# Fitting an antibody to an ArsR family regulator

The site on this bacterial regulatory protein of the ArsR family poses a problem of mixed chemistry. Its helices intersperse aliphatic side chains with histidines and glutamates, while its strands and their connecting loop carry basic and aromatic residues. An antibody Fv must cover this surface while compensating the polar groups it takes out of water.

Target sequence: MKLANIIDFQKALGDETRIRILMVIYQHQLCLCHLAHIFKLANSTLSKHLDILRRNGFIHKRKQGRFHYFYFNSAYQQQLNWLFDILADDEIIQSDQKLVKQLIAQELEHLPEIHAKENIL

Starting Fv: VH: QVQLVQSGAEVKKPGASVKVSCKGSGYTFKLGFMHWVRQAPGQRLEWIGEIDPYEGEAKYNQKFKGRVTLTVDISASTAYMELSSLRSEDTAVYYCARDVPLAGKVRNYYIWGQGTLVTVSS VL: DVVMTQSPLSLPVTPGEPASISCRSSQSLVSDDGYNDLNWYLQKPGQSPQLLIYGASYRASGVPDRFSGSGSGTDFTLKISRVEAEDVGVYYCMQDDSTPLTFGQGTKVEIK

Backbone model:
């Protein structure tokens, strides 16, 4: 990693919202819709933050159907373990993680009933 | 349990408008797209448009743009499709369908309403 | 618009025998990471469409394992290894790669 790249890397992490986004994407693949719901930000504002993280290699984007999903770049795991460890007990980060887990649990809890009603096979 | 319940059948004259409702329950209404699809007798399914309940942004099949309006009422967890300037060829069953974004190893899943028959006859 | 073409459009089958339905798209449906934005539905008489297969090859929850999907890019196939009486209806492929979402013509499967 060259000096200019490490400066951009540091600048990308120099924002509260971007760190919070990175911390939830670190553990979960999430769409823009999930992130909008969690952070209560406009899609354009979120897209700007996500683009900064993506251009600097922290996250990848993939399209599946009508949704755009973001996931952590595992090549950066060792470079970011210190950050993840420092923030493990932070109250804001823990609150964000709780919201994500609740959202996932709500969707998964209803999947079998939905499929049983919608699939007659 | 996730359900989409649509309003009842309607009979309309040419030139009128129709507004079909689709009430969602058992899920976070703001999460995911609501799609509208129709099927005329003996014809294939035809996509009308989609609406993102989070910001109310809609996209339309250009075939219907100018005659169709998609809206949501978040407090009622209800989506609406309004089709104006009705013609006899608009006679069809109209469906709403929810496009569910699943976290983790993502798989799209569509949940369909029961359909609403709209008949356009003079 | 992405054109979806199904073949055959009518498929009389004998119970217990295999069935195969082809779907071709006018452009590639491969999304990022190799996922194919191709779905299969069954519509039984008087009912709303029901999802069978998403992502070309993943069975929806509750769908019997006699249903399988395959293919990538522009050519896709739905197979039923042993057709049962409850499998009759109209089968549609659908692409959700781009708007407008588009469906195939349908394949009517019936017992002969």
């Amino acid at each position: 990693m060259k000096l200019a790249n490490i400066i951009d890397f540091q600048k990308a992490l120099g924002d509260e919202t971007r760190i919070r986004i990175l911390m939830v994407i670190y553990q979960h693949q999430l769409c823009l819709c999930h992130l909008a719901h969690i952070f209560k930000l406009a899609n354009s504002t979120l897209s700007k933050h996500l683009d900064i993280l993506r251009r600097n290699g922290f996250i990848h984007k993939r399209k599946q159907g009508r949704f755009h999903y973001f996931y952590f770049n595992s090549a950066y795991q060792q470079q970011l373990n210190w950050l993840f460890d420092i923030l493990a007990d932070d109250e804001i980060i823990q609150s964000d993680q709780k919201l994500v887990k609740q959202l996932i649990a709500q969707e998964l809890e209803h999947l079998p009933e939905i499929h049983a009603k919608e699939n007659i096979l | 349990q996730v359900q989409l319940v649509q309003s009842g059948a309607e009979v309309k004259k040419p030139g009128a408008s129709v507004k079909v409702s689709c009430k969602g329950s058992g899920y976070t209404f703001k999460l995911g797209f609501m799609h509208w699809v129709r099927q005329a007798p003996g014809q294939r399914l035809e996509w009308i448009g989609e609406i993102d309940p989070y910001e109310g942004e809609a996209k339309y099949n250009q075939k219907f743009k100018g005659r169709v309006t998609l809206t949501v009422d978040i407090s009622a967890s209800t989506a609406y499709m309004e089709l104006s300037s009705l013609r006899s060829e608009d006679t069809a069953v109209y469906y709403c369908a929810r496009d569910v974004p699943l976290a983790g190893k993502v798989r799209n899943y569509y949940i369909w309403g029961q359909g609403t028959l709209v008949t356009v006859s003079s | 618009d992405v054109v979806m073409t199904q073949s055959p459009l009518s498929l009389p089958v004998t119970p217990g025998e295999p069935a195969s339905i082809s779907c071709r798209s006018s452009q590639s449906l491969v999304s990022d990471d190799g996922y194919n934005d191709l779905n299969w539905y069954l519509q039984k008489p008087g009912q709303s469409p029901q999802l069978l297969i998403y992502g070309a090859s993943y069975r929806a929850s509750g769908v019997p394992d006699r249903f399988s999907g395959s293919g990538s890019g522009t050519d896709f196939t739905l197979k039923i290894s042993r057709v049962e009486a409850e499998d009759v209806g109209v089968y549609y492929c659908m692409q959700d790669d781009s708007t407008p979402l588009t469906f195939g013509q349908g394949t009517k499967v019936e017992i002969k």

All structures and binding changes described here come from computational prediction, with no laboratory measurement. HC and LC denote the antibody's heavy and light chains, each numbered sequentially rather than by an antibody convention. Every mutant is compared with the parent sequence, meaning the best design up to that point.

## 1. HC positions 31 and 106

HC Leu31→Ile/Val106→Lys is predicted to be advantageous. In the first HC binding loop, Leu31 lies against target Cys33 and His34. Isoleucine keeps His34 and exchanges Cys33 for target His37 and Leu103. HC Lys106 gives up valine's packing and backbone hydrogen bond with target Gln64 and only grazes the surface. A better fit of the β-branched isoleucine against the helices is a plausible cause, although neither mutation is tested alone. Both are carried forward.

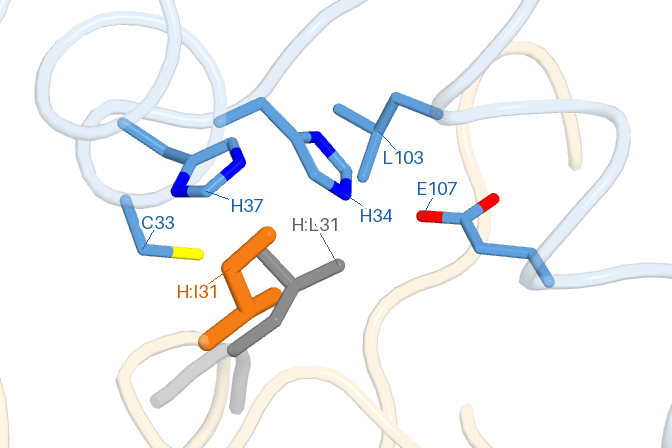
HC Leu31→Ile, with the old side chain in gray, the new in orange, and target residues including Cys33, His34, His37 and Leu103 in blue. The close-ups each come from a single predicted structure, whose polar contacts are dashed; the description keeps to bonds found in a majority of the models.

## 2. HC positions 28, 103 and 108

The mutant HC Thr28→Ile/Ala103→Ile/Asn108→Ser is predicted to be advantageous. HC Ile28 rests on target His37 and Gln106, which threonine hardly reaches. HC Ile103 retains alanine's contact with target Ile104 and backbone bond to Glu107, and adds target Leu30, His34 and Leu103. HC residue 108 remains peripheral. Fuller burial of nonpolar surface probably accounts for the gain, and all three mutations enter the parent sequence.

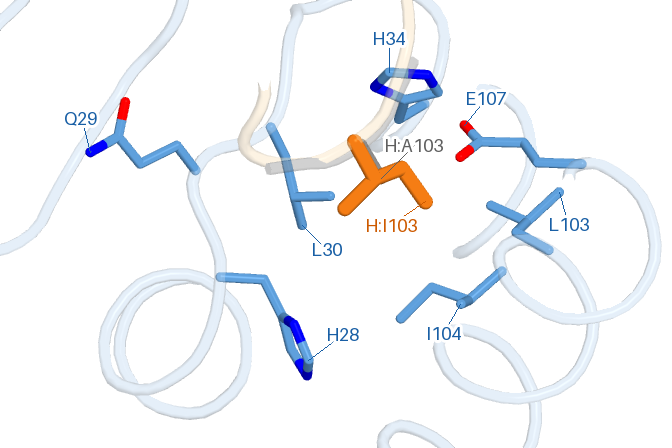
HC Ala103→Ile among target Leu30, His34, Leu103, Ile104 and Glu107.

## 3. HC position 28 and LC position 61

HC Ile28→Phe/LC Ser61→Glu is predicted to be tolerated, with no net gain. The phenyl ring keeps target His37 and Gln106 and also reaches Leu103, while LC residue 61 moves from target Ile114 to His115. The third HC loop, however, loses backbone hydrogen bonds to target Gln29, Arg62 and Gln64, which may cancel the added packing. The parent sequence stands.

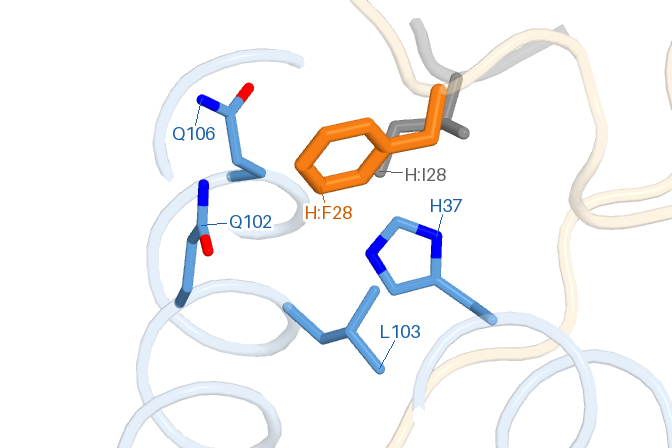
HC Ile28→Phe beside target His37, Leu103 and Gln106.

## 4. HC position 107 and LC positions 31 and 35

Combining HC Arg107→Leu with LC Ser31→Gly/Tyr35→Ile is predicted to be neutral. HC Leu107 lies against target Gln64, and its backbone bonds to target Tyr69 instead of Gln64. LC Ile35 loses the tyrosine's contact with that glutamine, and LC residue 31 stays marginal. One chain may thus compensate for the other at target Gln64. None of the mutations is kept.

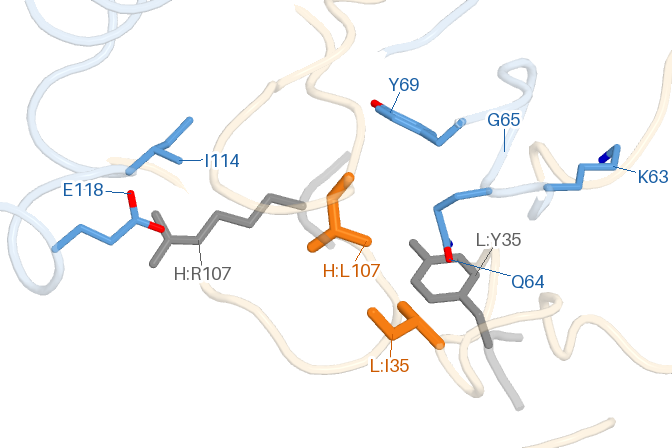
HC Arg107→Leu and LC Tyr35→Ile around target Lys63, Gln64 and Tyr69.

## 5. HC positions 99 and 108 and LC position 97

HC Asp99→Asn/Ser108→Arg with LC Asp97→Ser is predicted to be severely damaging. LC Ser97 offers target Lys63 a hydrogen bond in place of a salt bridge, and the bridge from LC Asp37 also disappears. HC Asn99 still meets target Phe67, while HC Arg108 merely brushes the stretch from target Gln64 to Arg66. Each mutation makes the antibody more positive near a basic segment, suggesting an electrostatic penalty. The mutant is discarded.

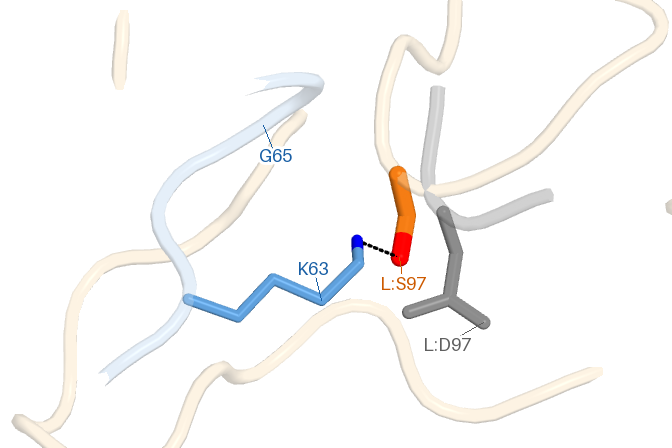
LC Asp97→Ser with target Lys63 and Gly65.

## 6. HC positions 54 and 102 and LC position 61

For HC Tyr54→Phe/Leu102→Ile with LC Ser61→Lys, the predicted effect is strongly damaging. Lacking the hydroxyl, HC Phe54 loses the hydrogen bonds to the backbone of target Ala36 and Leu41, possibly leaving polar groups covered but unpaired. HC residue 102 shifts its packing from target Glu107 to Leu111, and LC residue 61 from target Ile114 to Pro112. Any of these could contribute, and none is retained.

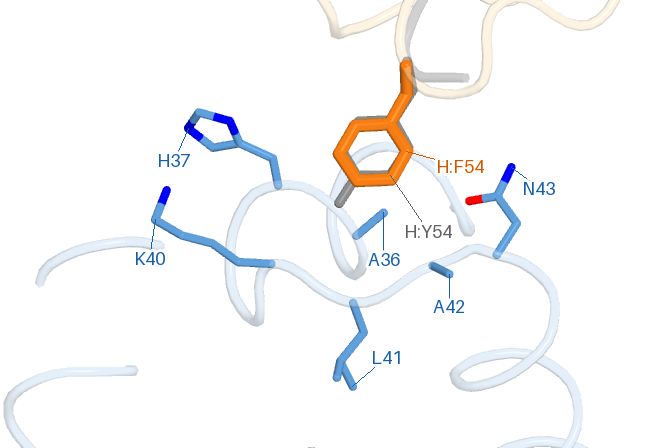
HC Tyr54→Phe near target Ala36, Leu41 and Asn43.

## 7. HC positions 26, 54 and 109

HC Gly26→Pro/Tyr54→Trp/Tyr109→Phe is predicted to be highly damaging. Proline, which restricts the backbone and has no amide hydrogen, loses glycine's bond to target His110. Tryptophan still bonds to the backbone of target Leu41 but no longer to that of Ala36, and HC Phe109 leaves target Leu111. HC Glu55 also loses a hydrogen bond to target Asn43. The cost may be spread over these sites, and the parent sequence is unchanged.

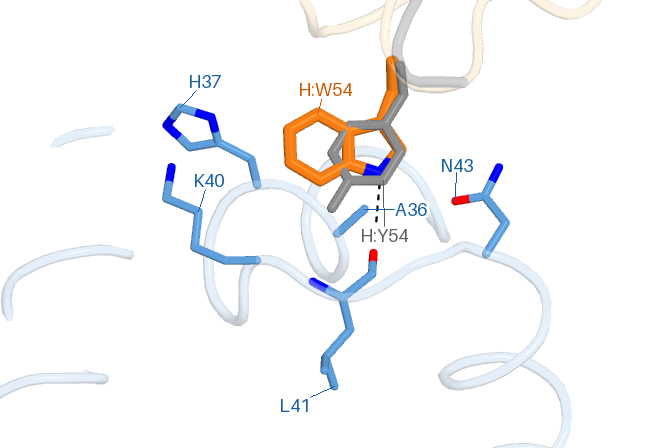
HC Tyr54→Trp near target Ala36, His37 and Leu41.

## 8. HC positions 54 and 102

The pair HC Tyr54→His/Leu102→Gly is predicted to be tolerated, without improvement, and is not adopted. Histidine keeps the bond to the target Leu41 backbone, but so does tryptophan, so that bond alone cannot explain the tolerance. Glycine preserves the backbone bond to target Tyr69 while giving up packing against Glu107. The antibody also shifts on the target, and a new salt bridge from HC Arg98 to target Glu107 may help offset the losses.

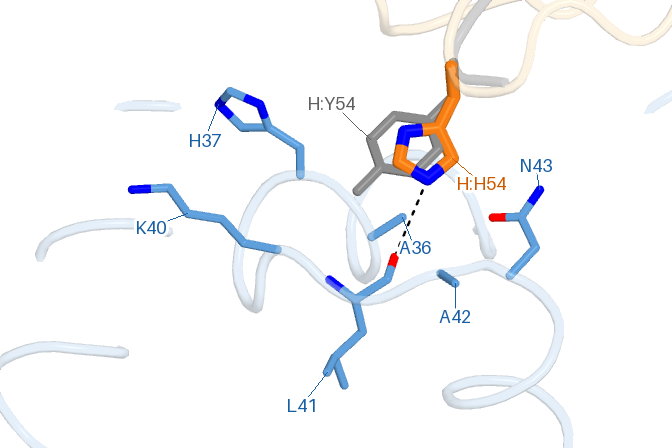
HC Tyr54→His near target Ala36, Leu41 and Asn43.

## 9. HC positions 54 and 103

HC Tyr54→Phe/Ile103→Pro is predicted to be severely damaging. Phenylalanine again forfeits the hydroxyl's hydrogen bonds. Proline stays against target Leu30, His34 and Ile104, but loses target Leu103 along with the packing and backbone bond at Glu107. Both mutations remove a hydrogen-bond donor, a likely liability whose cost cannot be apportioned between them. Neither is kept.

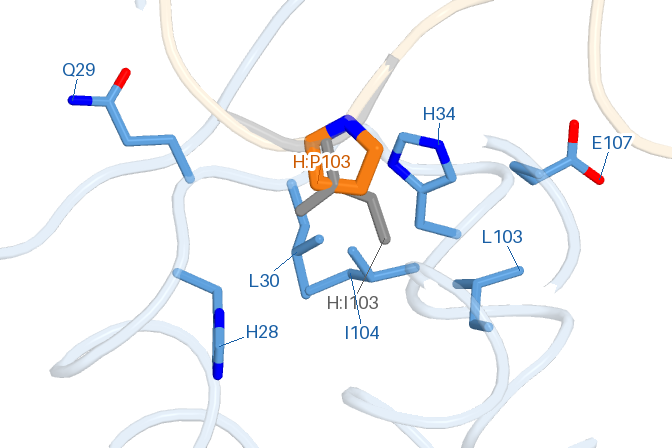
HC Ile103→Pro among target Leu30, His34, Leu103, Ile104 and Glu107.

## 10. HC position 32 and LC position 98

The prediction for HC Gly32→Leu/LC Ser98→Asn is strongly damaging. Glycine sits at the edge of target Cys33 and Phe67, yet leucine finds no stable target contact, and LC residue 98 remains peripheral. Nearby, HC Ile28, Ile31 and Phe33 lose their packing against target His37, His34 and Arg66, respectively. Added bulk may distort the first HC loop, outweighing new polar contacts to target Arg66. The parent sequence is retained.

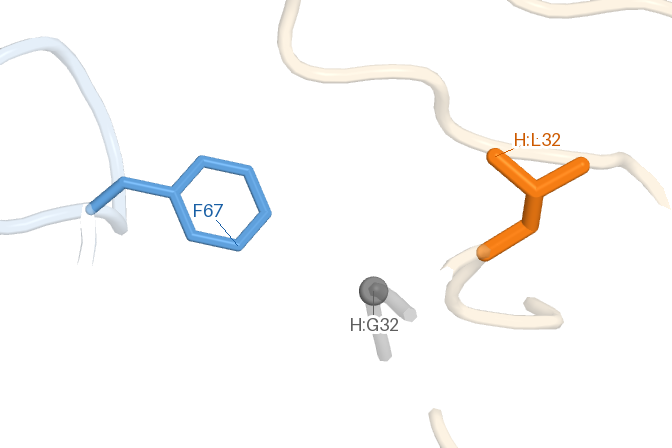
HC Gly32→Leu with target Phe67.

## 11. HC positions 31 and 101 and LC position 33

HC Ile31→Tyr/Pro101→Ala with LC Asp33→Gln is predicted to be highly damaging and is dropped. In the parent sequence, HC Pro101 nestles among target Cys31, Cys33, His34 and Phe67, HC Ile31 meets target His34 and His37, and LC Asp33 adjoins target Arg62. The mutant cannot be placed reliably on the target, so there are no new contacts from which to explain the result.

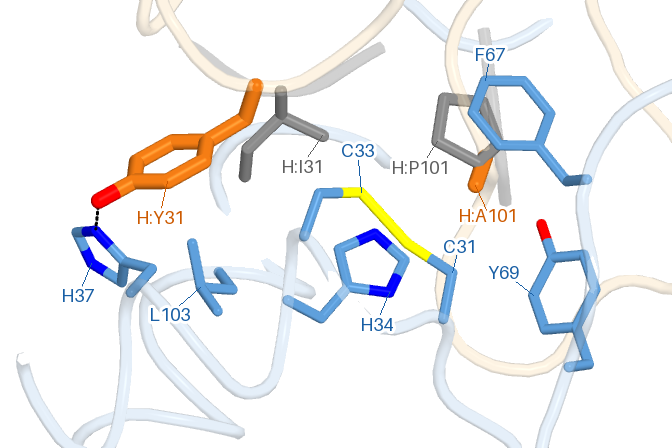
HC Pro101→Ala/Ile31→Tyr with target Cys31, Cys33, His34, His37 and Phe67.

## 12. HC positions 104 and 106

HC Gly104→Leu/Lys106→Gly is predicted to be advantageous. HC residue 104 trades a backbone bond with target Gln29 for one with Glu107, and its new side chain settles against target Ile104, Leu108 and His115. The backbone of HC residue 106 switches from target Gln64 to Arg62. HC Lys105 gains contact with target His115, and HC Tyr27 with target Gln106 and Glu107. Glycine's flexibility may let the loop rearrange so that leucine reaches a nonpolar patch. Both mutations join the parent sequence.

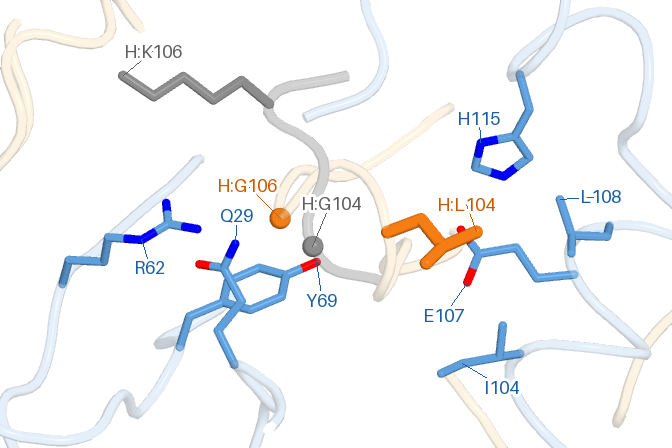
HC Gly104→Leu/Lys106→Gly, with the old binder laid onto the new pose, near target Arg62, Ile104, Glu107, Leu108 and His115.

## 13. HC positions 101 and 104 and LC position 35

Together, HC Pro101→Leu/Leu104→Phe and LC Tyr35→Gln are predicted to be severely damaging. HC Leu101 keeps its backbone bond to target His34 but no longer packs against it. HC Phe104 leaves target Ile104 and Leu108, lying against His115 and Ile120, and LC Gln35 lets go of target Gln64. The larger HC side chains seem to fit less well, and proline's rigidity may also be missed. The mutant is set aside.

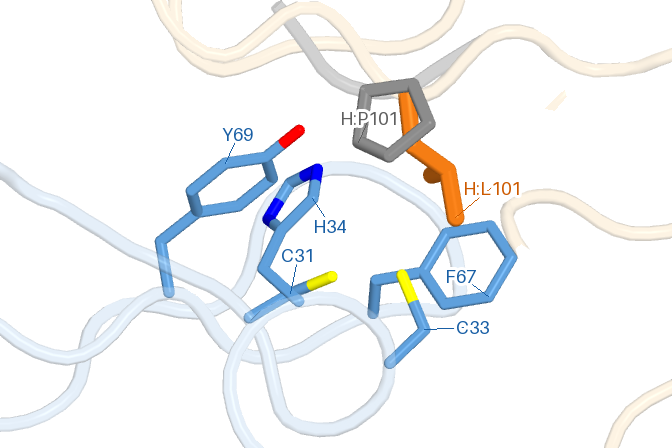
HC Pro101→Leu among target Cys31, Cys33, His34 and Phe67.

## 14. HC position 33 and LC position 31

HC Phe33→Tyr/LC Ser31→Gly is predicted to be tolerated, with little change either way. Tyrosine covers target Arg66 and Phe67 as phenylalanine does, consistent with the ring being the useful feature. Glycine loses serine's packing and hydrogen bond at target Lys63. As in mutant 4, this serine appears dispensable, but the parent sequence stays as it is.

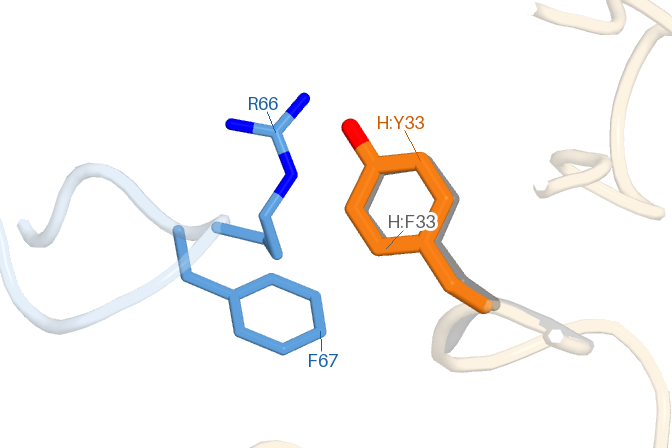
HC Phe33→Tyr beside target Arg66 and Phe67.

## 15. HC position 99 and LC positions 59 and 97

The mutant HC Asp99→Tyr with LC Arg59→Phe/Asp97→Glu is predicted to be strongly damaging. Local contacts do not explain this: tyrosine keeps target Phe67 and adds Arg66, glutamate preserves the salt bridge to target Lys63, and LC residue 59 stays marginal. Farther away, HC Tyr27 loses target Gln106 and Glu107, and HC Lys105 loses target His115, hinting at a wider disturbance. Nothing is carried forward.

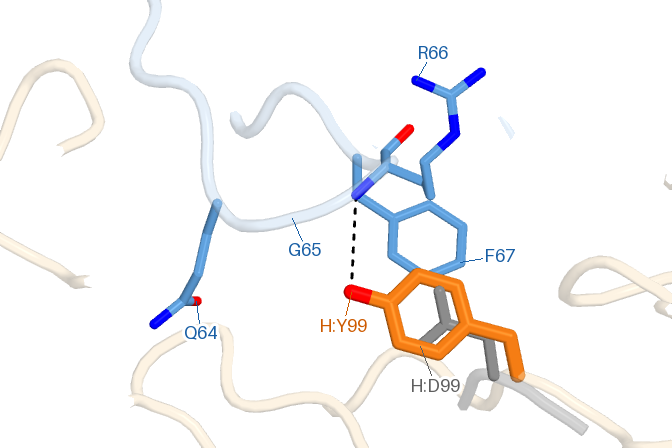
HC Asp99→Tyr beside target Gln64, Gly65, Arg66 and Phe67.

## 16. HC positions 103, 104 and 105

HC Ile103→Ala/Leu104→Gly/Lys105→Pro is predicted to be damaging. The first two mutations restore the starting residues and surrender their packing against target Leu30, His34, Leu103, Leu108 and His115. Proline bonds through its backbone to target Arg62 but lacks lysine's contacts with target Ile114, His115, Glu118 and Ile120. The result supports a role for side-chain bulk in this loop, without isolating any position. The mutations are not kept.

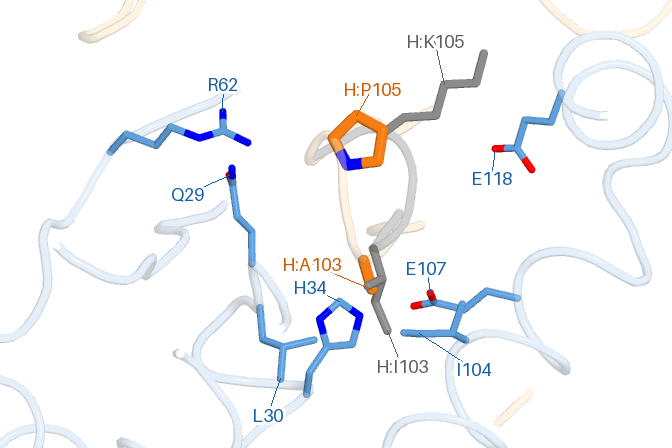
HC Ala103 replacing Ile and HC Pro105 replacing Lys, with target Leu30, His34, Arg62, Ile104 and Glu118.

## The resulting design and the preferences of the site

The best design overall is mutant 12, predicted to be a large improvement on the starting Fv. It carries HC Thr28→Ile/Leu31→Ile/Ala103→Ile/Gly104→Leu/Val106→Gly/Asn108→Ser and an unchanged LC.

Final Fv: VH: QVQLVQSGAEVKKPGASVKVSCKGSGYIFKIGFMHWVRQAPGQRLEWIGEIDPYEGEAKYNQKFKGRVTLTVDISASTAYMELSSLRSEDTAVYYCARDVPLILKGRSYYIWGQGTLVTVSS VL: DVVMTQSPLSLPVTPGEPASISCRSSQSLVSDDGYNDLNWYLQKPGQSPQLLIYGASYRASGVPDRFSGSGSGTDFTLKISRVEAEDVGVYYCMQDDSTPLTFGQGTKVEIK

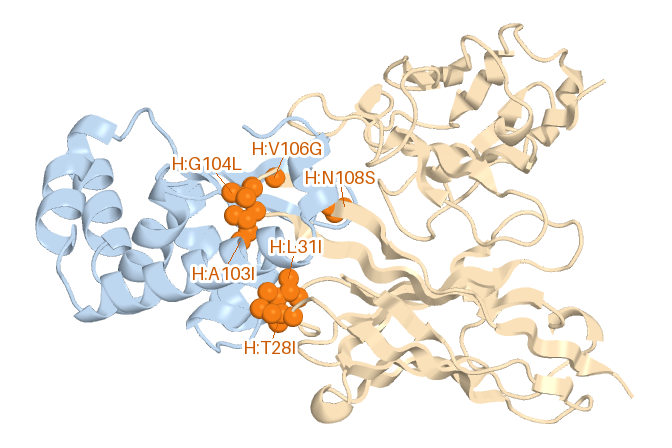
The whole final complex, with the target in pale blue, the binder in pale orange and side chains that differ from the start as orange spheres.

The predictions favor branched aliphatic side chains against the target's helical face. HC Ile28 and Ile31 flank target His37, while HC Ile103 and Leu104 cover target Leu30, Leu103, Ile104 and Leu108, accompanied by glycine at HC 106. Against the basic segment they favor carboxylates, with LC Asp33 at target Arg62, LC Asp37 and Asp97 at target Lys63, and HC Glu50 at target Arg66. Either Phe or Tyr at HC 33 covers target Arg66 and Phe67. HC Pro101 supplies a compact ring by the target's cysteines, and HC Tyr54 a hydrogen-bonding ring by the backbone of target Ala36 and Leu41.

Because the mutations come in groups, cautions about single positions remain inferences. The predictions disfavor combinations that add positive charge near the basic segment, enlarge HC Gly32 or Asp99, replace HC Pro101, put Phe or Trp at HC 54, or introduce proline at HC 26 or 103, where the backbone bonds to the target. They favor filling the nonpolar patches while keeping the surrounding polar groups paired.